User: The target is an antitoxin Xre/MbcA/ParS-like toxin-binding domain-containing protein from Gammaproteobacteria.

Target sequence: MDKTLETILCSRYPKLLPAQGHGCLQLFGFECQDGWFGLIYAACDLIQQHIDHTGSEQAIASQIKEKFGGLRFYHHGGDDYVAAVVDLVEQLSESVCELCGAPGCIHERNGWLSARCQHHEKCSETSPPDSSARLRQGESLTQVLEAALALFALNSTQTSRWLVSPARAFGMKSPVEQLQEHNGFHDVMTLIGRIEYGVLR

Starting nanobody: EVQLVESGGGLVQPGGSLTLSCAASGFTYSLTLMAWYRQAPGKKRELVAGILGNGFKTYMDSVKGRFTISRDNAKNSVYLQMNSLRAEDTAVYYCATRSYGPGESYAVWGQGTLVTVSS

Predicted starting complex, target first:
């Protein structure tokens, strides 16, 4: 991952992403492309907020990498909430372009699996990193993933499937596709709220 | 055991204001959604305003710009500021939330507080 983006993550989440040690995270940094910054940011933010509020065992990331086209977020410590957040972002990463963060899917190319959008399926060119745009995406994902996990009572598989499945409210776009639209964050949060308030009956 | 107690209802003139409060007990986390519903005589209960655990707010169209939902996590309380009240706002107002059990969740309701908007 770009060093500017890695520095943002490590400076914001020093307890989860410690600078000191001899593990893979300290030695190699983030062994994936920039397109998953938003997912990693959301995972780190949700995990650390949870630990700070509950006083639960501090999770510590040991390695963060791409494997078989998906994100792998290895950690020690944490609780069932931490595990649910990690499982969610790992599953969702298979539908998020590793290069740019746009909606995508797993592709096989010469025996290698990778998560790519339609554009990056055929082209490996990337724009220079825009840290402000990456951070805004991460902040939006943090709120969407938190709300969606709550909707499904921490069931990461149901949450991931809902996020990538066509929704009638979005003209058969998925929630992750709708997030790319001008008002996409508010549209997705509004739908989550409608479902939540609808089941209170 | 989550319990909700509403307060702040009463009689008010058209154009007036009221603040409803909902005190919660038994919460272990401050990230749980909170909502206000209302039910007028002979009508269905309807969502008035909601606030998700992360602070995202929703309002029904007829109250947008007049009502404001807020929460104070330190007091485990949610508030509904109601301004520019109209006769059609007359209803019993209910606070609601979700409680989570093993493998499922369920709704929790307060007892309700009456708001009457009348000359």
């Amino acid at each position: 991952m770009d060093k500017t983006l890695e520095t943002i993550l490590c400076s914001r989440y020093p307890k989860l992403l410690p600078a000191q040690g001899h593990g893979c995270l300290q030695l190699f940094g983030f062994e994936c492309q920039d397109g998953w910054f938003g997912l990693i940011y959301a995972a780190c933010d949700l995990i650390q907020q949870h630990i700070d509020h509950t006083g639960s065992e501090q999770a510590i990331a040991s390695q963060i990498k791409e494997k078989f086209g998906g994100l792998r977020f290895y950690h020690h410590g944490g609780d069932d909430y931490v595990a649910a957040v990690v499982d969610l972002v790992e599953q969702l990463s298979e539908s998020v372009c590793e290069l740019c963060g746009a909606p995508g899917c797993i592709h096989e190319r010469n025996g290698w699996l990778s998560a790519r959008c339609q554009h990056h399926e055929k082209c490996s060119e990337t724009s220079p990193p825009d840290s402000s745009a990456r951070l805004r995406q991460g902040e939006s994902l943090t709120q969407v993933l938190e709300a969606a996990l709550a909707l499904f009572a921490l069931n990461s598989t149901q949450t991931s499937r809902w996020l990538v499945s066509p929704a009638r409210a979005f003209g058969m776009k998925s929630p992750v596709e709708q997030l790319q639209e001008h008002n996409g964050f508010h549209d997705v949060m509004t739908l989550i709220g409608r479902i939540e308030y609808g089941v209170l009956r | 055991e989550v319990q909700l107690v509403e307060s702040g209802g009463g009689l008010v003139q058209p154009g007036g204001s009221l603040t409803l409060s909902c005190a919660a007990s038994g919460f272990t986390y401050s990230l749980t959604l909170m909502a206000w519903y209302r039910q007028a005589p002979g009508k269905k209960r309807e969502l008035v305003a909601g606030i998700l655990g992360n602070g995202f707010k929703t309002y029904m169209d007829s109250v947008k710009g007049r009502f404001t939902i807020s929460r104070d996590n330190a007091k485990n309380s949610v508030y509904l500021q109601m301004n520019s009240l109209r006769a059609e706002d007359t209803a019993v107002y209910y606070c609601a939330t979700r409680s989570y059990g093993p493998g499922e969740s369920y709704a929790v309701w307060g007892q309700g507080t009456l708001v009457t908007v009348s000359s």

All structures and binding outcomes here are computed predictions, not experimental measurements.

The first variant is S30R in the binder's CDR1, where serine makes no steady contact with the target. What happens?

Expert: S30R is predicted to improve binding. The arginine forms a salt bridge with target E146, probably because it has both the reach and the charge that serine lacks. This variant becomes the template, the design on which further substitutions are made.

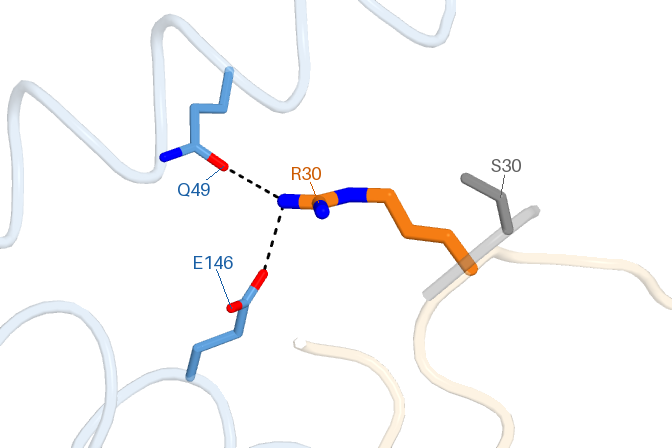
S30R near target Q49 and E146, with the old side chain gray, the new one orange and target residues blue. In every panel, a dashed line is a polar contact in that particular model; the text goes by what most predictions agree on, which may be fewer bonds.

User: Binder A96, in CDR3, only grazes target L200. What about A96R?

Expert: It is expected to hurt badly, and the template stays. No reliable placement on the target emerges, so I can only infer that a long, charged side chain fits poorly here.

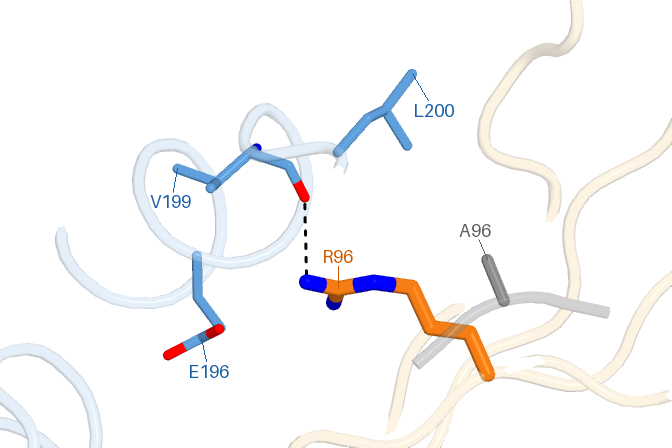
A96R beside target E196, V199 and L200.

User: In CDR2, binder F56 rests against target H186, M189 and T190. How does F56V fare?

Expert: This substitution is predicted to weaken binding, so F56 stays. Valine only brushes target H186 and T190, the binder shifts, and its Y37 and I51 lose their hydrogen bonds to target Y197. The larger ring may help hold the whole binder in position.

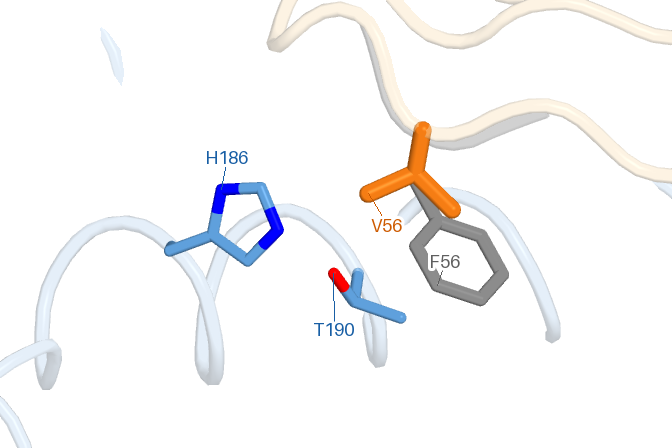
F56V with target H186 and T190, the old binder superimposed on the new pose.

User: And F56R, replacing the same ring with arginine?

Expert: That is predicted to be strongly deleterious and is dropped. The binding arrangement becomes uncertain. Together with valine, this suggests that the site needs a side chain that is both large and hydrophobic.

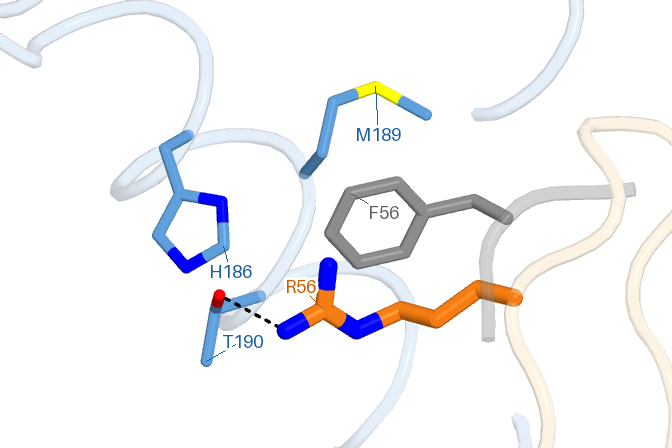
F56R near target H186, M189 and T190.

User: Binder G50, also in CDR2, has marginal contact with target Y197. What does G50F do?

Expert: It is predicted to impair binding severely, so glycine remains. There is no dependable model of this complex, but a ring here plausibly crowds the space that target Y197 occupies.

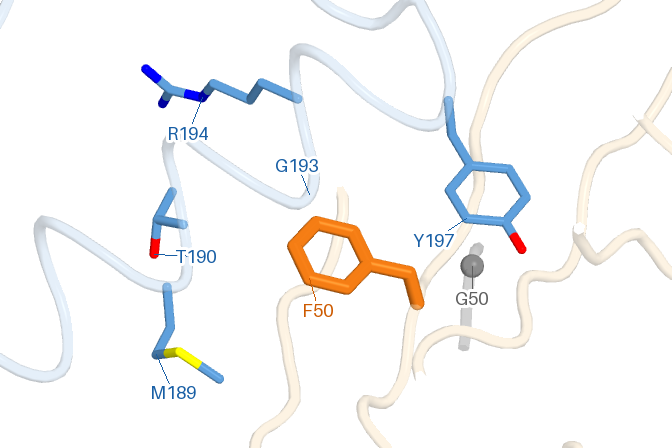
G50F among target M189, T190, G193, R194 and Y197.

User: Binder L33, in CDR1, lies against target E196, Y197 and L200. What about L33V?

Expert: L33V is expected to help, and it joins S30R in the template. Valine touches the same target residues, while binder R98 loses its packing against target E196. The smaller side chain may fit more easily, though the contacts do not explain the gain.

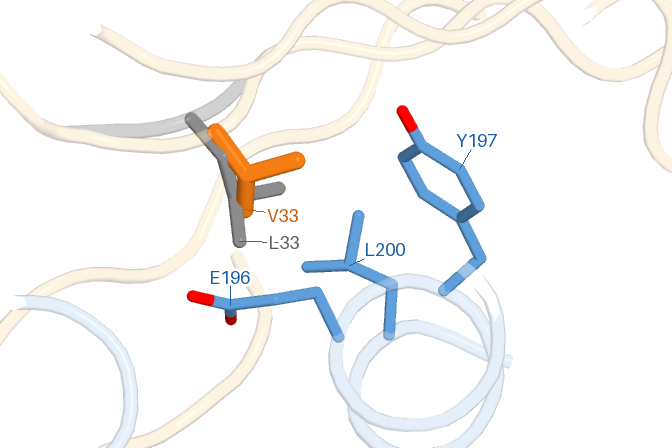
L33V beside target E196, Y197 and L200.

User: In CDR2, binder L52 now contacts target G193, E196 and Y197. How does L52F compare?

Expert: It is predicted to strengthen binding and is carried forward. Phenylalanine leaves target Y197, keeps G193 and E196, and adds A147, M189 and I192, probably filling this largely hydrophobic patch more fully. Among other changes, binder Y29 gains target Y81 and L154, binder R30 hydrogen-bonds to target Q49, and binder V33 loses target L200.

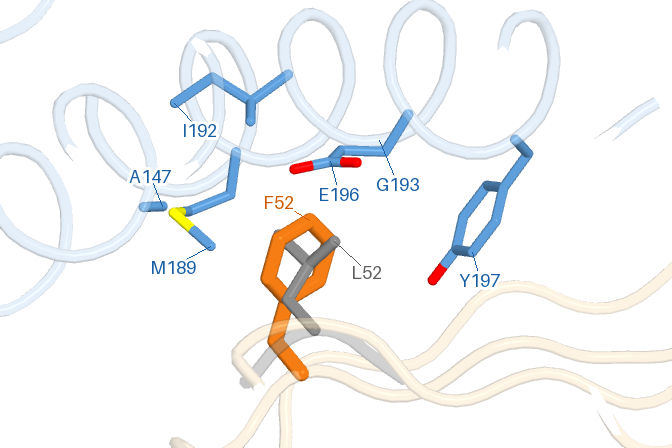
L52F among target A147, M189, I192, G193, E196 and Y197.

User: What if F52M puts methionine into the patch that ring covers?

Expert: Binding is predicted to weaken sharply, so the template keeps F52. Methionine retains only target M189 and I192, and binder Y29 loses target H50, Y81 and L154. A flexible hydrophobic chain seems unable to replace the broad, rigid ring.

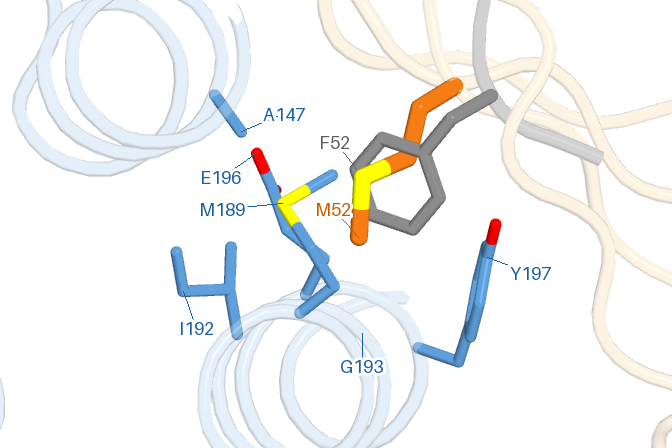
F52M among target A147, M189, I192, G193, E196 and Y197.

User: Binder V33 sits against target E196 and Y197. What does V33K do?

Expert: It is expected to hurt considerably, and valine stays. Lysine forms a salt bridge with target E196 and touches G193, but loses Y197, as does the backbone hydrogen bond from binder I51. The new charge pair apparently cannot offset the disruption from such a long side chain.

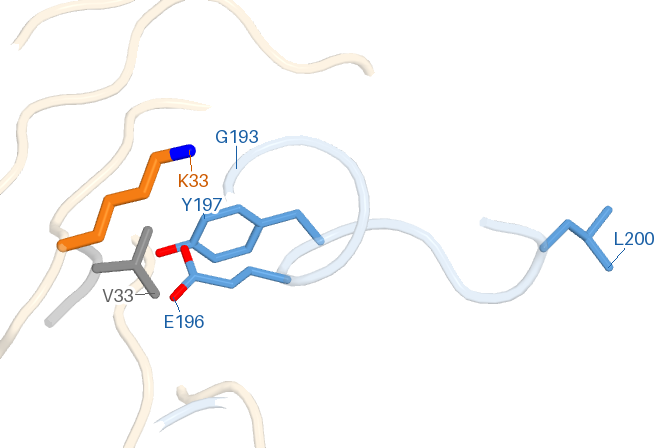
V33K near target G193, E196, Y197 and L200.

User: Binder E104, in CDR3, scarcely reaches target A153. What about E104L?

Expert: The substitution is predicted to be neutral and is not adopted. Leucine makes equally faint contact, so the position is probably too peripheral for this change to matter.

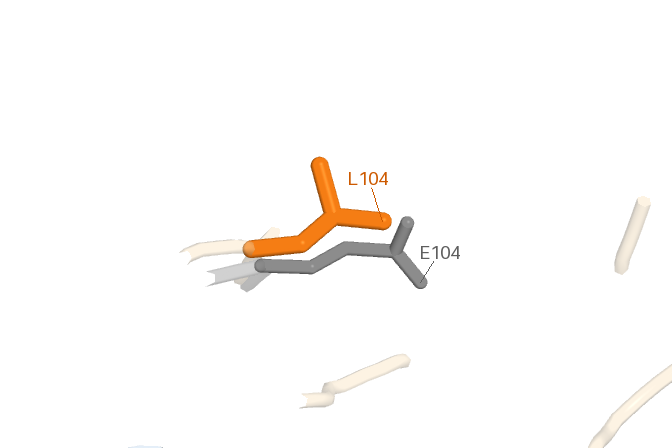
E104L, with no target residue close enough to be drawn.

User: In CDR3, binder T97 just brushes target L200. How does T97W fare?

Expert: T97W is predicted to impair binding greatly, so threonine remains. Tryptophan still only grazes target L200, and binder P102 gains contact with target D80. These contacts do not account for the loss.

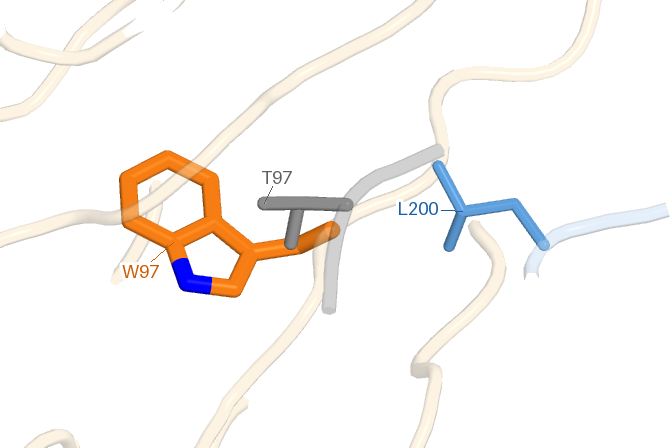
T97W near target L200.

User: Back at binder V33, against target E196 and Y197, what does V33P do?

Expert: It is predicted to leave binding about the same, and the template keeps valine. Proline holds the same contacts, although binder R30 loses target H53 and binder T32 loses target A150. A compact nonpolar residue appears sufficient here.

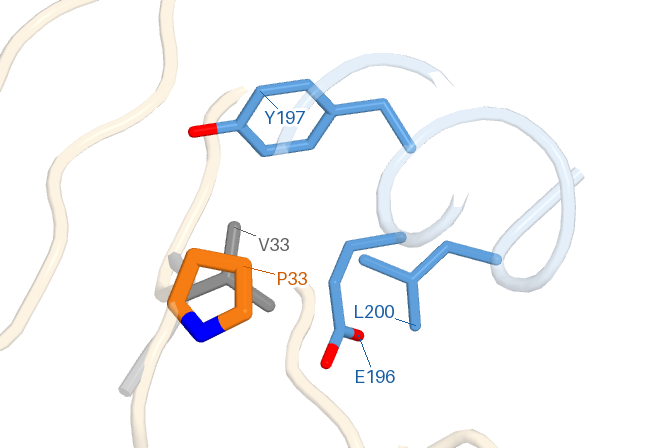
V33P beside target E196, Y197 and L200.

User: Binder G101, in CDR3, lightly touches target A153 and L154. And G101R?

Expert: This is expected neither to help nor to hurt, so glycine stays. Arginine only skims target A153, suggesting that it finds no real partner. Binder R98 gains target L200 and binder G103 forms a backbone hydrogen bond with target A153, without a clear net benefit.

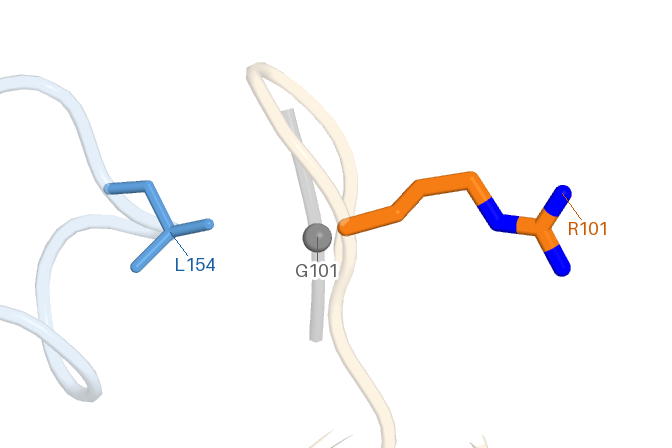
G101R near target L154.

User: In CDR2, binder N54 touches and hydrogen-bonds to target Q143. What about N54S?

Expert: N54S is predicted to be neutral, leaving the template unchanged. Serine preserves both interactions, so either small polar side chain seems adequate.

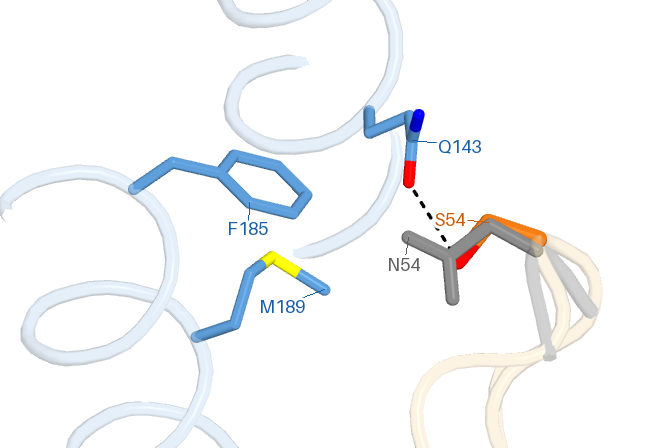
N54S with target Q143, F185 and M189.

User: Binder Y29, in CDR1, nestles against target H50, Y81 and L154. How does Y29R compare?

Expert: It is predicted to be deleterious, so tyrosine stays. Arginine trades those contacts for a salt bridge with target D80, which is probably worth less than the aromatic packing it replaces.

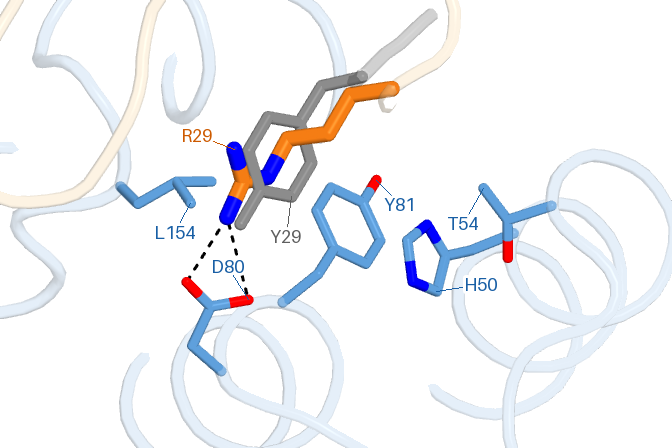
Y29R among target H50, T54, D80, Y81 and L154.

User: In CDR3, binder R98 forms a salt bridge with target E196, hydrogen-bonds to the target's A150 backbone and touches its L151. What does R98I do?

Expert: R98I is predicted to weaken binding greatly and is dropped. Isoleucine lies against target E196, V199 and L200 but can make neither polar interaction, which likely explains the loss.

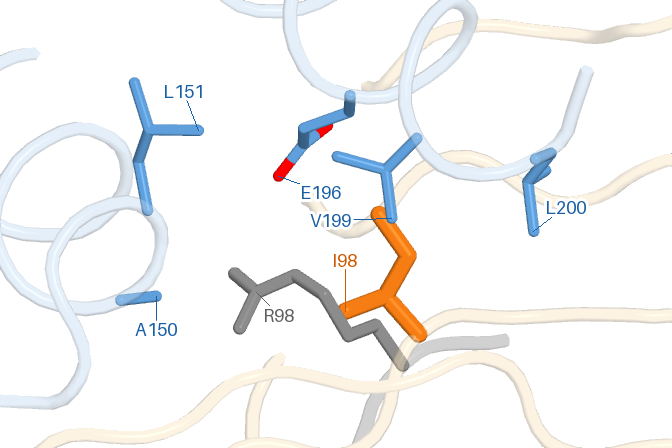
R98I near target A150, L151, E196, V199 and L200.

User: And R98Y, in place of that same arginine between target A150, L151 and E196?

Expert: Tyrosine is expected to hurt severely, so R98 remains. No trustworthy binding arrangement emerges. Both replacements suggest that this site depends on arginine's charge and hydrogen bonding.

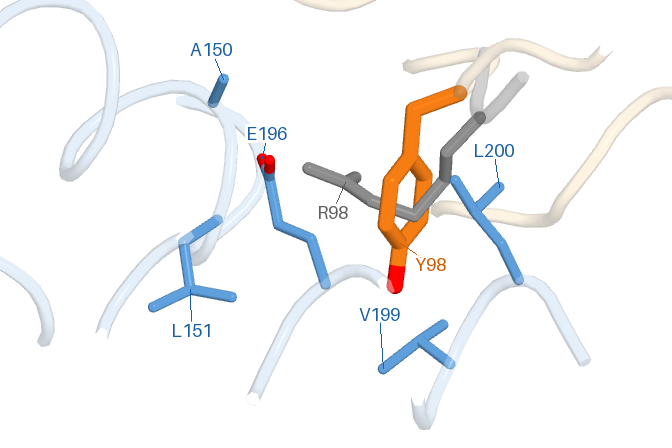
R98Y near target A150, L151, E196, V199 and L200.

User: Which design is best overall?

Expert: The template carrying S30R, L33V and L52F. It is predicted to bind far better than the starting nanobody, and its interface is modelled with confidence.

Final sequence: EVQLVESGGGLVQPGGSLTLSCAASGFTYRLTVMAWYRQAPGKKRELVAGIFGNGFKTYMDSVKGRFTISRDNAKNSVYLQMNSLRAEDTAVYYCATRSYGPGESYAVWGQGTLVTVSS

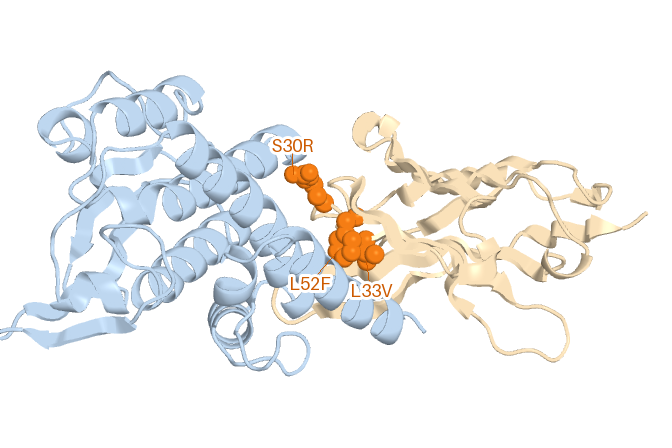
The final complex, with the target pale blue, the binder pale orange and side chains that differ from the start as orange spheres.

User: What does this target want from a binder?

Expert: The predictions favor aromatic binder residues on the target's helical surface: F52 over A147, M189, I192 and G193, F56 against H186, M189 and T190, and Y29 against H50 and Y81. They also favor arginine at binder positions 30 and 98, paired with target E146 and E196 respectively.

Around target Y197, they favor a compact nonpolar residue, valine or proline, at binder position 33, and glycine over a bulky ring at 50. The binder's framework also covers target Y197 and L200 through Y37, L47 and W109, though no variant tests these. Binder positions 54, 101 and 104 tolerate the substitutions tried.

The predictions argue against large side chains at binder positions 50, 96 and 97, lysine at 33, and giving up R98 or the rings at 29, 52 and 56. They also disfavor gaining a salt bridge at the cost of existing packing.